# Mutating a minibinder against a Cellvibrio folate-binding domain protein

The target was an aminomethyltransferase folate-binding domain-containing protein from Cellvibrio, possibly a single domain of it.

Target sequence: MPNPDLSTMTYLATLTNKQLLLVKGPDAGKFLQGQVTCDVKELNEPVTRLGAQCNPKGRILLSFRALQMNNETIALRLPASMMESAQKTLGKYIVFSKAKLQDGGNDFALFGLFGDSAATVASTFFQQLPTTYEGWIEKDGSYLIQLAANRFECWVATATVDSFLDAIEKKTQKVIADEWQLLDIAAGIGEVYPESYELFTPQELNYQLVNGINFRKGCYTGQEIVARLHYRGKLKRHMYRFEYKNDQIPPPGTTIINSLSGQNAGTVVMAALNQQGKIELLASLLDEQIDQAKVESATEKLSQLSLPYAIPTAEEATQ

Starting sequence of the 64-residue binder: SDIIMDVYRLLVKLNDDAFEKEFSAIMRAMPDPEDEYDDEDEELTDEAREAYQNLKNRIKKKLQ

Predicted structure:
Amino acid sequence: MPNPDLSTMTYLATLTNKQLLLVKGPDAGKFLQGQVTCDVKELNEPVTRLGAQCNPKGRILLSFRALQMNNETIALRLPASMMESAQKTLGKYIVFSKAKLQDGGNDFALFGLFGDSAATVASTFFQQLPTTYEGWIEKDGSYLIQLAANRFECWVATATVDSFLDAIEKKTQKVIADEWQLLDIAAGIGEVYPESYELFTPQELNYQLVNGINFRKGCYTGQEIVARLHYRGKLKRHMYRFEYKNDQIPPPGTTIINSLSGQNAGTVVMAALNQQGKIELLASLLDEQIDQAKVESATEKLSQLSLPYAIPTAEEATQ
Amino acid sequence: SDIIMDVYRLLVKLNDDAFEKEFSAIMRAMPDPEDEYDDEDEELTDEAREAYQNLKNRIKKKLQ
Repeated sequence: MPNPDLSTMTYLATLTNKQLLLVKGPDAGKFLQGQVTCDVKELNEPVTRLGAQCNPKGRILLSFRALQMNNETIALRLPASMMESAQKTLGKYIVFSKAKLQDGGNDFALFGLFGDSAATVASTFFQQLPTTYEGWIEKDGSYLIQLAANRFECWVATATVDSFLDAIEKKTQKVIADEWQLLDIAAGIGEVYPESYELFTPQELNYQLVNGINFRKGCYTGQEIVARLHYRGKLKRHMYRFEYKNDQIPPPGTTIINSLSGQNAGTVVMAALNQQGKIELLASLLDEQIDQAKVESATEKLSQLSLPYAIPTAEEATQ
Repeated sequence: SDIIMDVYRLLVKLNDDAFEKEFSAIMRAMPDPEDEYDDEDEELTDEAREAYQNLKNRIKKKLQ
């Protein structure tokens, strides 16, 4: 029997490292609009948005992908490890609004679906596909979000998980959540974890390059710093993608140094092990330092990998 | 005084690319901060303050 061509495979990841936080009530949209970098009004269309909640100094407290399920429910998909922090930081301010927070973990199971036939496989359960990138469709309380041509995130209602798996599981190869993390790393989508809470501005994670900030929305906490960084146009730090060989995956917040001078150059954002036995990571660091960057404890320098968007130089950003 | 954020809030209401580019040009012409993250609120030169005030007044007129 010939082996199947792995280049035609479609993969299914169970996203146990991610979770939904539900913001529920007649004020859900109004509340979030004053807290986050994305324009919550855009969620009235069948689209999702990347975004962040910041402190008053413009440092990220939470990072997420947002989806409005109905006129009184907005879901924030974020790292599962951030659920406690998210309930604290949003809960601090939501008490003034006709809205409440709910852990969505009993209501939805989260999956990643990717590979050459991902769209076809998704259609066997969802029957339709989103019409735009970051767009979604809903079927029987479950959501299909299109992240790329052959990459989908599925938020499957708990009651329909068995039907979902019956429709698609035998058409996919199961992979661990690290394979999905590698796709976020390759897409240049940075996240905030407990170890990096308040450590980064949105621009230090390239959120201005991935539609994670709306610069023409009304007021939100931290907006002054975020706007000033944008209009000044002289950012010295960006997020870059790298690989290197190492026995251990560096946690978020790990220090990056210049390998020649030993000076601090930046910080690990997120990392995962690939199938070639190398670590891939996103790191926020000084633009001048990318060629000499290494994780502080490592022996090997970081080797830069490409991102699917351009990172402007300081000169180009002033045009 | 927080003239810079007053102008920015008016720019959001107006949603006009030309005024937005002018706002950015004024800010880029200011001296660079010692720290990329800018730890202090403005120490505006008279020239910068006047430019922001002029822009503020023109945006207000257009919004009327």

The site centred on a target helix carrying Glu224, Arg228, Tyr231 and Arg232, flanked by loops bearing Arg216 and Lys234. The binder met this largely basic surface with its first two helices and the loop after them. Nothing was measured in the laboratory: every structure and outcome came from computation. Each candidate was compared with the template, the best design up to that point.

1. The first candidate changed methionine 30 to glutamate and glutamate 36 to aspartate, and it ranked about level with the template. Binder residue 30 only grazed the target in either form. The shorter Asp36 kept the hydrogen bond to the backbone of target Lys236, rested against that residue and also bonded to the backbone of Arg237. These additions brought no predicted benefit, so the starting design remained the template.

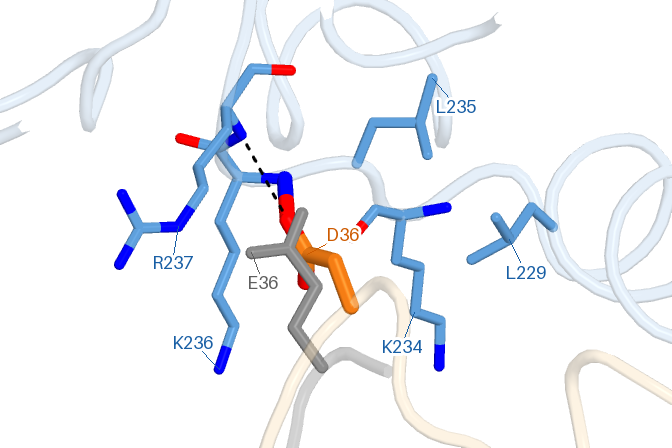
Glutamate 36 to aspartate, with the old side chain in gray, the new one in orange and target residues, including Lys236 and Arg237, in blue. Only one of the repeated predictions is pictured each time, with dashes for its possible hydrogen bonds; only those that persist from model to model count as bonds in the text.

2. With methionine 5 changed to tyrosine and arginine 28 to glutamate, predicted binding was far weaker. Met5 had leaned on target Glu224, while Arg28 had lain against target Arg232 and Thr318 and bonded through its backbone to Lys234. The candidate could not be placed reliably, so its contacts offered no explanation, and neither mutation could be blamed alone.

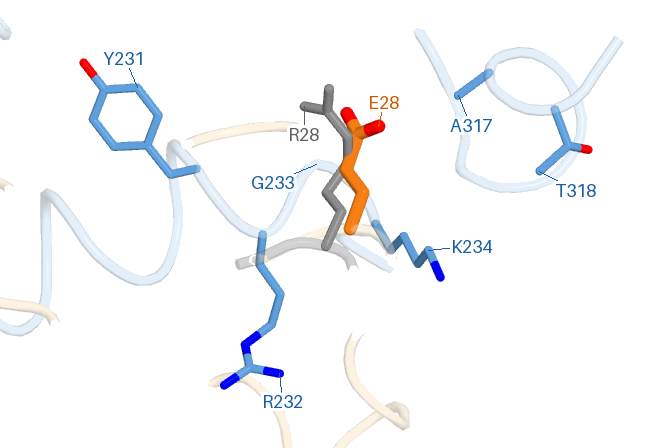
Arginine 28 to glutamate, near target Arg232, Lys234 and Thr318.

3. Mutating tyrosine 8 to glutamine and arginine 28 to leucine gave a candidate that ranked much worse. The Tyr8 ring had fitted against target Gln223, Ala227 and Tyr231, with a hydrogen bond to the backbone of Phe215. No dependable complex emerged. Glutamine probably could not match the ring's breadth and reach, although replacing Arg28 may also have mattered.

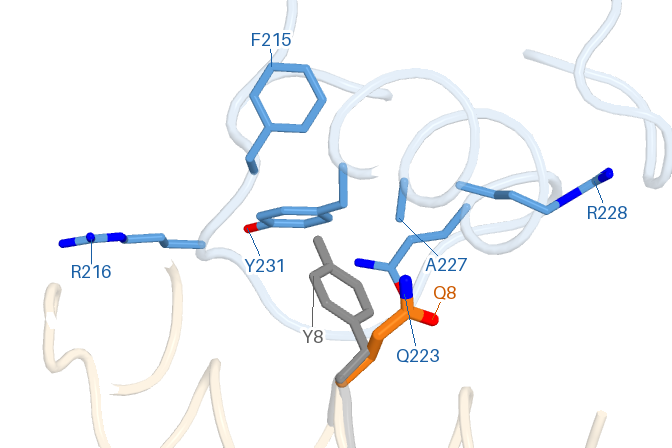
Tyrosine 8 to glutamine, overlaid on the earlier pose, with target Phe215, Gln223, Ala227 and Tyr231.

4. Aspartate 17 to asparagine, paired with phenylalanine 23 to arginine, was expected to hurt binding greatly. Asp17 had formed a salt bridge with target Arg216, and Phe23 had pressed against target Tyr231. The new arrangement was uncertain, but removing an acid and exchanging a ring for a positive charge plausibly suited this basic site poorly.

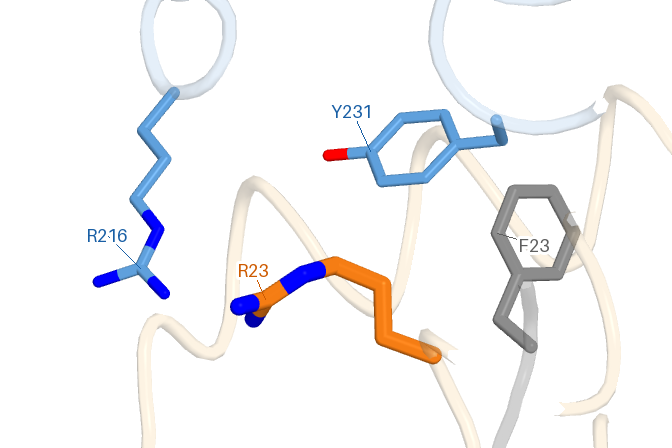
Phenylalanine 23 to arginine, overlaid on the earlier pose, with target Arg216 and Tyr231.

5. Predicted affinity was far lower after mutation of asparagine 15 to aspartate and methionine 27 to glutamate. Asn15 had hydrogen-bonded to target Arg216, and Met27 had nestled among target Arg228, Tyr231 and Arg232. Although both new acids replaced neighbours of arginines, the binder found no convincing position. Arginine also has a hydrocarbon stem, and the stems and ring around position 27 may have preferred a nonpolar partner.

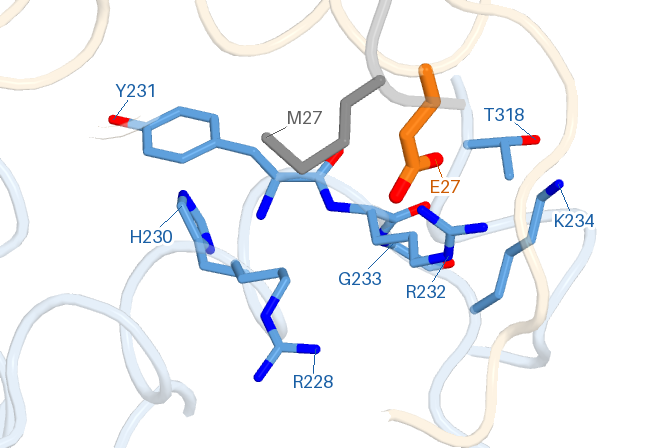
Methionine 27 to glutamate, overlaid on the earlier pose, among target Arg228, Tyr231 and Arg232.

6. The next candidate, methionine 5 to phenylalanine with tyrosine 8 to phenylalanine, ranked far worse. Phe5 still touched target Glu224, and Phe8 retained the ring contacts of tyrosine. Lacking a hydroxyl, however, Phe8 lost the bond to the backbone of target Phe215, and binder Ser24 no longer rested on target Tyr231. This suggested that the hydroxyl mattered, though the bulkier residue 5 could have contributed.

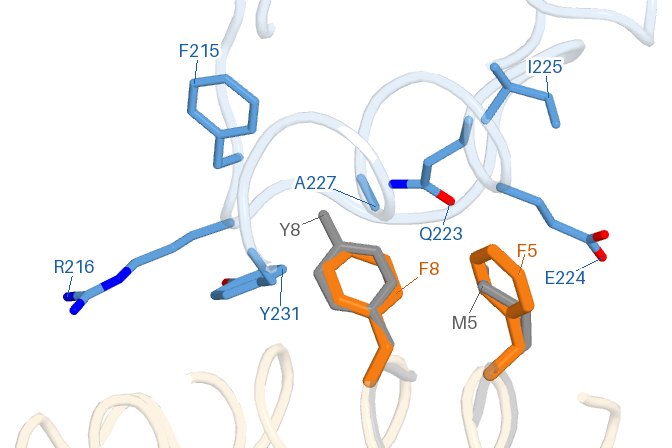
Tyrosine 8 and methionine 5, each to phenylalanine, with target Phe215, Glu224, Ala227 and Tyr231.

7. Changing proline 31 to isoleucine and tyrosine 37 to glutamine made predicted binding much weaker. Ile31 sat more closely against target Arg232 than proline had. Tyr37, however, had contacted target Arg59, Thr201 and Glu204, hydrogen-bonding to the last, whereas Gln37 merely brushed Arg232. Binder Arg28 and Asp32 also lost their bonds to target Lys234, hinting that the pair of mutations had unsettled the loop.

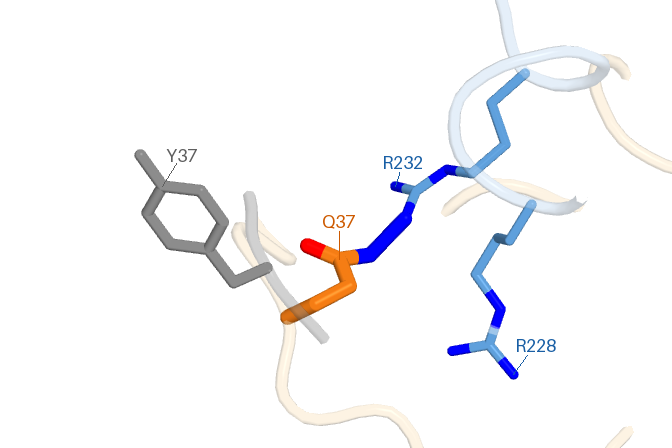
Tyrosine 37 to glutamine, with the old binder overlaid on the new pose, near target Arg228 and Arg232.

8. Tyrosine 8 to isoleucine and methionine 27 to tyrosine together ranked far worse. Both original side chains had touched target Tyr231, and no trustworthy placement was found for their replacements. Isoleucine could not supply the hydrogen bond to target Phe215, and a rigid ring may have fitted badly where flexible methionine had lain.

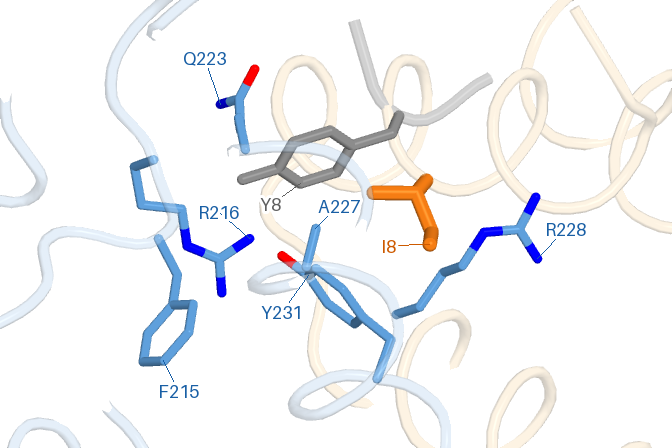
Tyrosine 8 to isoleucine, with target Phe215, Gln223, Ala227 and Tyr231.

9. With aspartate 39 changed to phenylalanine and tyrosine 52 to phenylalanine, predicted binding was stronger. Asp39, in the binder's loop, had made no consistent contact, but Phe39 settled against target Arg228 and Leu229. Residue 52, in the third helix, had no lasting contact in either form, so the new nonpolar contact at 39 was the likelier cause, although it was not tested alone. Elsewhere, binder Ile4 reached target Arg228 and the backbones of Met27 and Met30 bonded to target Arg232, while binder Arg9, Ser24 and Pro33 lost some packing. This candidate became the template.

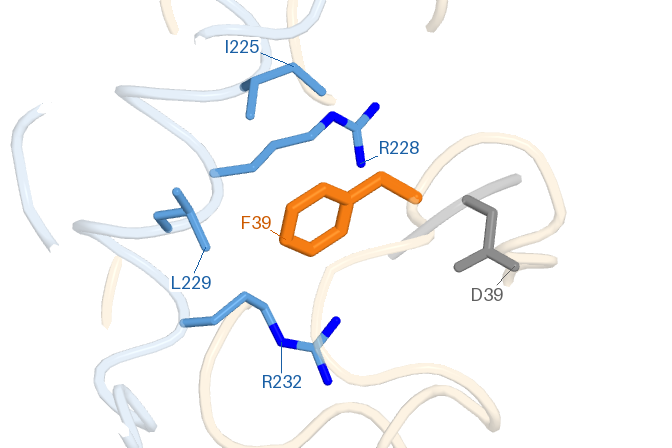
Aspartate 39 to phenylalanine, with the old binder overlaid on the new pose, beside target Ile225, Arg228 and Leu229.

10. Mutating glutamate 20 to tryptophan and glutamate 36 to glutamine lowered predicted affinity. Glu20 had made a salt bridge with target Arg216 and a hydrogen bond to Tyr231; Trp20 touched both but bonded to neither. Residue 36 shifted its hydrogen bond from the backbone of target Lys236 to that of Lys234. Binder Arg9 regained contact with target Cys219, but Asp2 lost a salt bridge with target Arg228. Added bulk apparently did not repay the lost polar bonds.

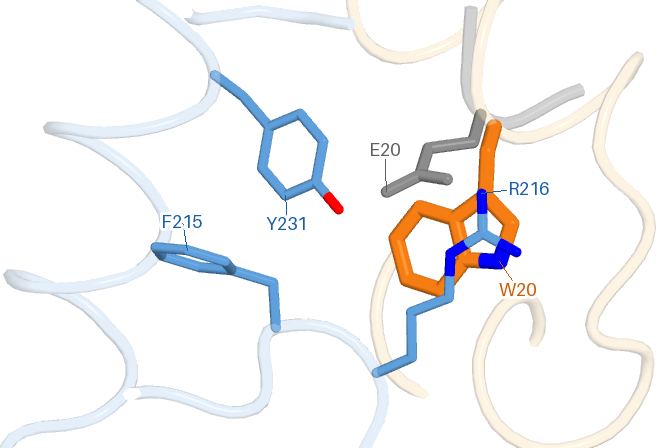
Glutamate 20 to tryptophan, with target Phe215, Arg216 and Tyr231.

11. Asparagine 15 to glutamine, combined with proline 33 to leucine, ranked better. Asn15 had hydrogen-bonded to target Arg216; Gln15, one carbon longer, reached that residue's backbone and lay against it. Leu33, like proline, only skimmed target Arg232, and binder Met30 lost its backbone bond to that arginine. The extra reach at 15 may have explained the gain, but a freer loop at 33 could not be excluded. Both mutations were carried into the template.

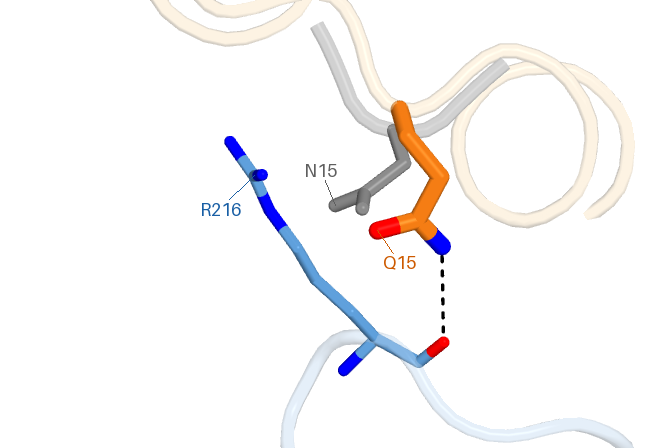
Asparagine 15 to glutamine, beside target Arg216.

12. Aspartate 2 to histidine with glutamate 20 to tryptophan was expected to hurt binding severely. Asp2 had sat near the like charge of target Glu224 but had also formed a salt bridge with Arg228; His2 held no stable contact. Trp20 again gave up the bonds to target Arg216 and Tyr231. Binder Ile4, Gln15 and Ser24 lost contacts too, and new ones from Ser1, Asp32 and Phe39 apparently could not compensate for removing both acids.

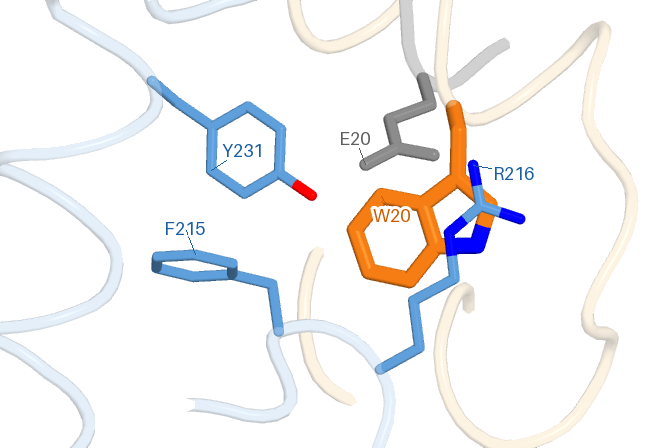
Glutamate 20 to tryptophan, near target Phe215, Arg216 and Tyr231.

13. The candidate carrying arginine 9 to isoleucine and arginine 28 to glutamate ranked far worse. Arg9 had only grazed target Cys219, whereas Arg28 had engaged target Arg232 and Lys234. Neither replacement kept a consistent contact. Binder Asp32 and Glu36 gained interactions, but Met27 and Glu42 parted from target Arg228, and Ser24 lost its bond to target Tyr231. Position 28 was the likelier cause, perhaps because arginine's long side chain mattered more there than charge matching.

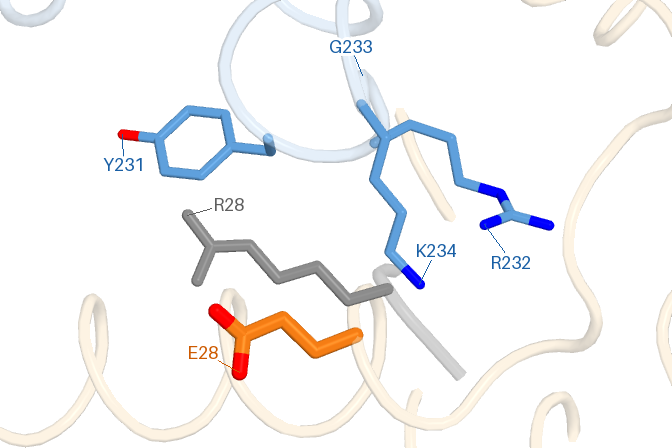
Arginine 28 to glutamate, with target Tyr231, Arg232 and Lys234.

14. After mutation of methionine 27 to lysine and glutamate 40 to aspartate, predicted affinity was much lower. Glu40 had lacked a regular partner, while Met27 had lain among target Arg228, Tyr231 and Arg232. The complex could not be modelled with confidence, but a positive charge between those arginines would plausibly have been repelled.

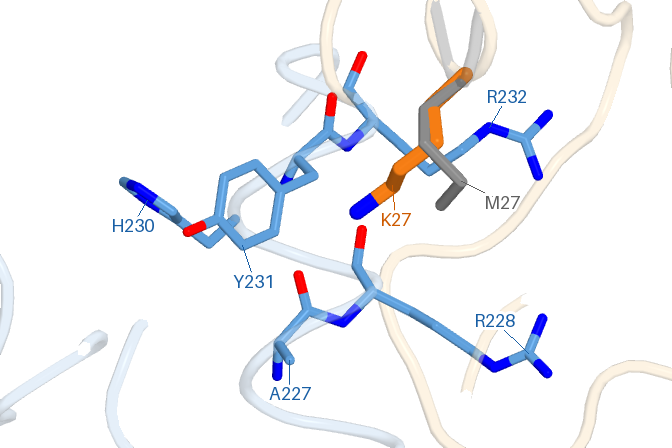
Methionine 27 to lysine, overlaid on the earlier pose, among target Arg228, Tyr231 and Arg232.

15. Changing arginine 9 to threonine and phenylalanine 39 to arginine weakened predicted binding. Thr9 gave up only a marginal contact with target Cys219. Phe39 had covered target Ile225, Arg228 and Leu229, whereas Arg39 scarcely reached target Pro56 and Ile225. This supported the inference that the patch favored a hydrophobic side chain, and the template was retained.

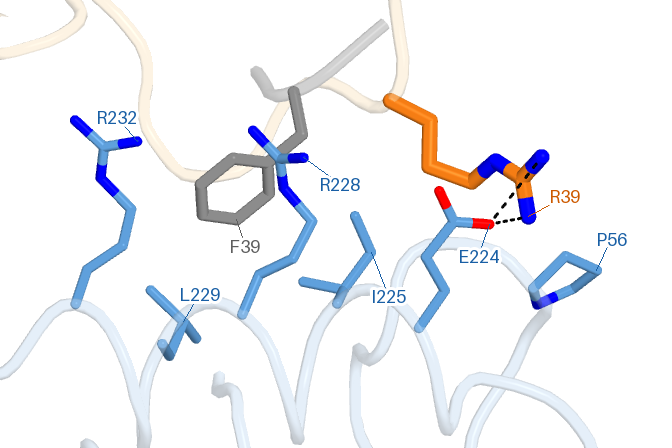
Phenylalanine 39 to arginine, with target Pro56, Ile225, Arg228 and Leu229.

The best design overall was candidate 11, which combined asparagine 15 to glutamine, proline 33 to leucine, aspartate 39 to phenylalanine and tyrosine 52 to phenylalanine. It ranked far better than the starting design, and its interface was predicted with confidence.

Final sequence: SDIIMDVYRLLVKLQDDAFEKEFSAIMRAMPDLEDEYDFEDEELTDEAREAFQNLKNRIKKKLQ

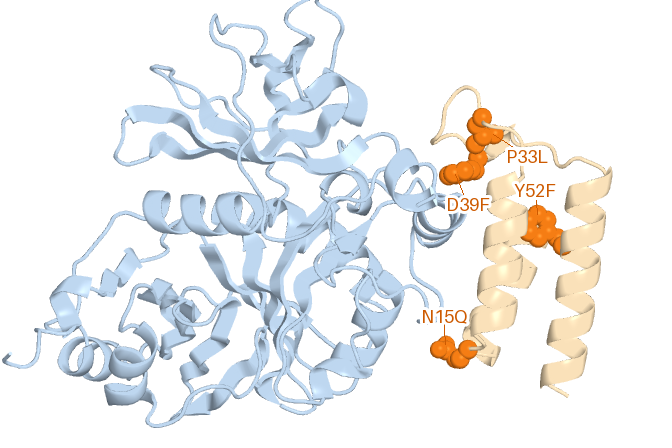
The final complex, with the target in pale blue, the binder in pale orange and the side chains that differ from the start as orange spheres.

The predictions favored a binder that surrounded target Tyr231 with Tyr8, Phe23 and a flexible, nonpolar Met27, with the Tyr8 hydroxyl reaching the backbone of target Phe215. They favored acids where salt bridges could form: Asp17 and Glu20 to target Arg216, Asp2 and Glu42 to target Arg228, and Asp32 to target Lys234. Around this core, they favored glutamine at binder position 15, a long arginine at 28, tyrosine at 37 facing target Glu204, and a hydrophobic ring at 39 over target Ile225 and Leu229.

Because mutations came in pairs, each of these preferences remained an inference. The predictions argued against replacing binder Tyr8, Arg28 or Tyr37, putting charges at 23, 27 or 39, and trading the polar bonds of Glu20 for bulk. Even on this basic surface, candidates that swapped a well-fitted side chain for an acid ranked far worse.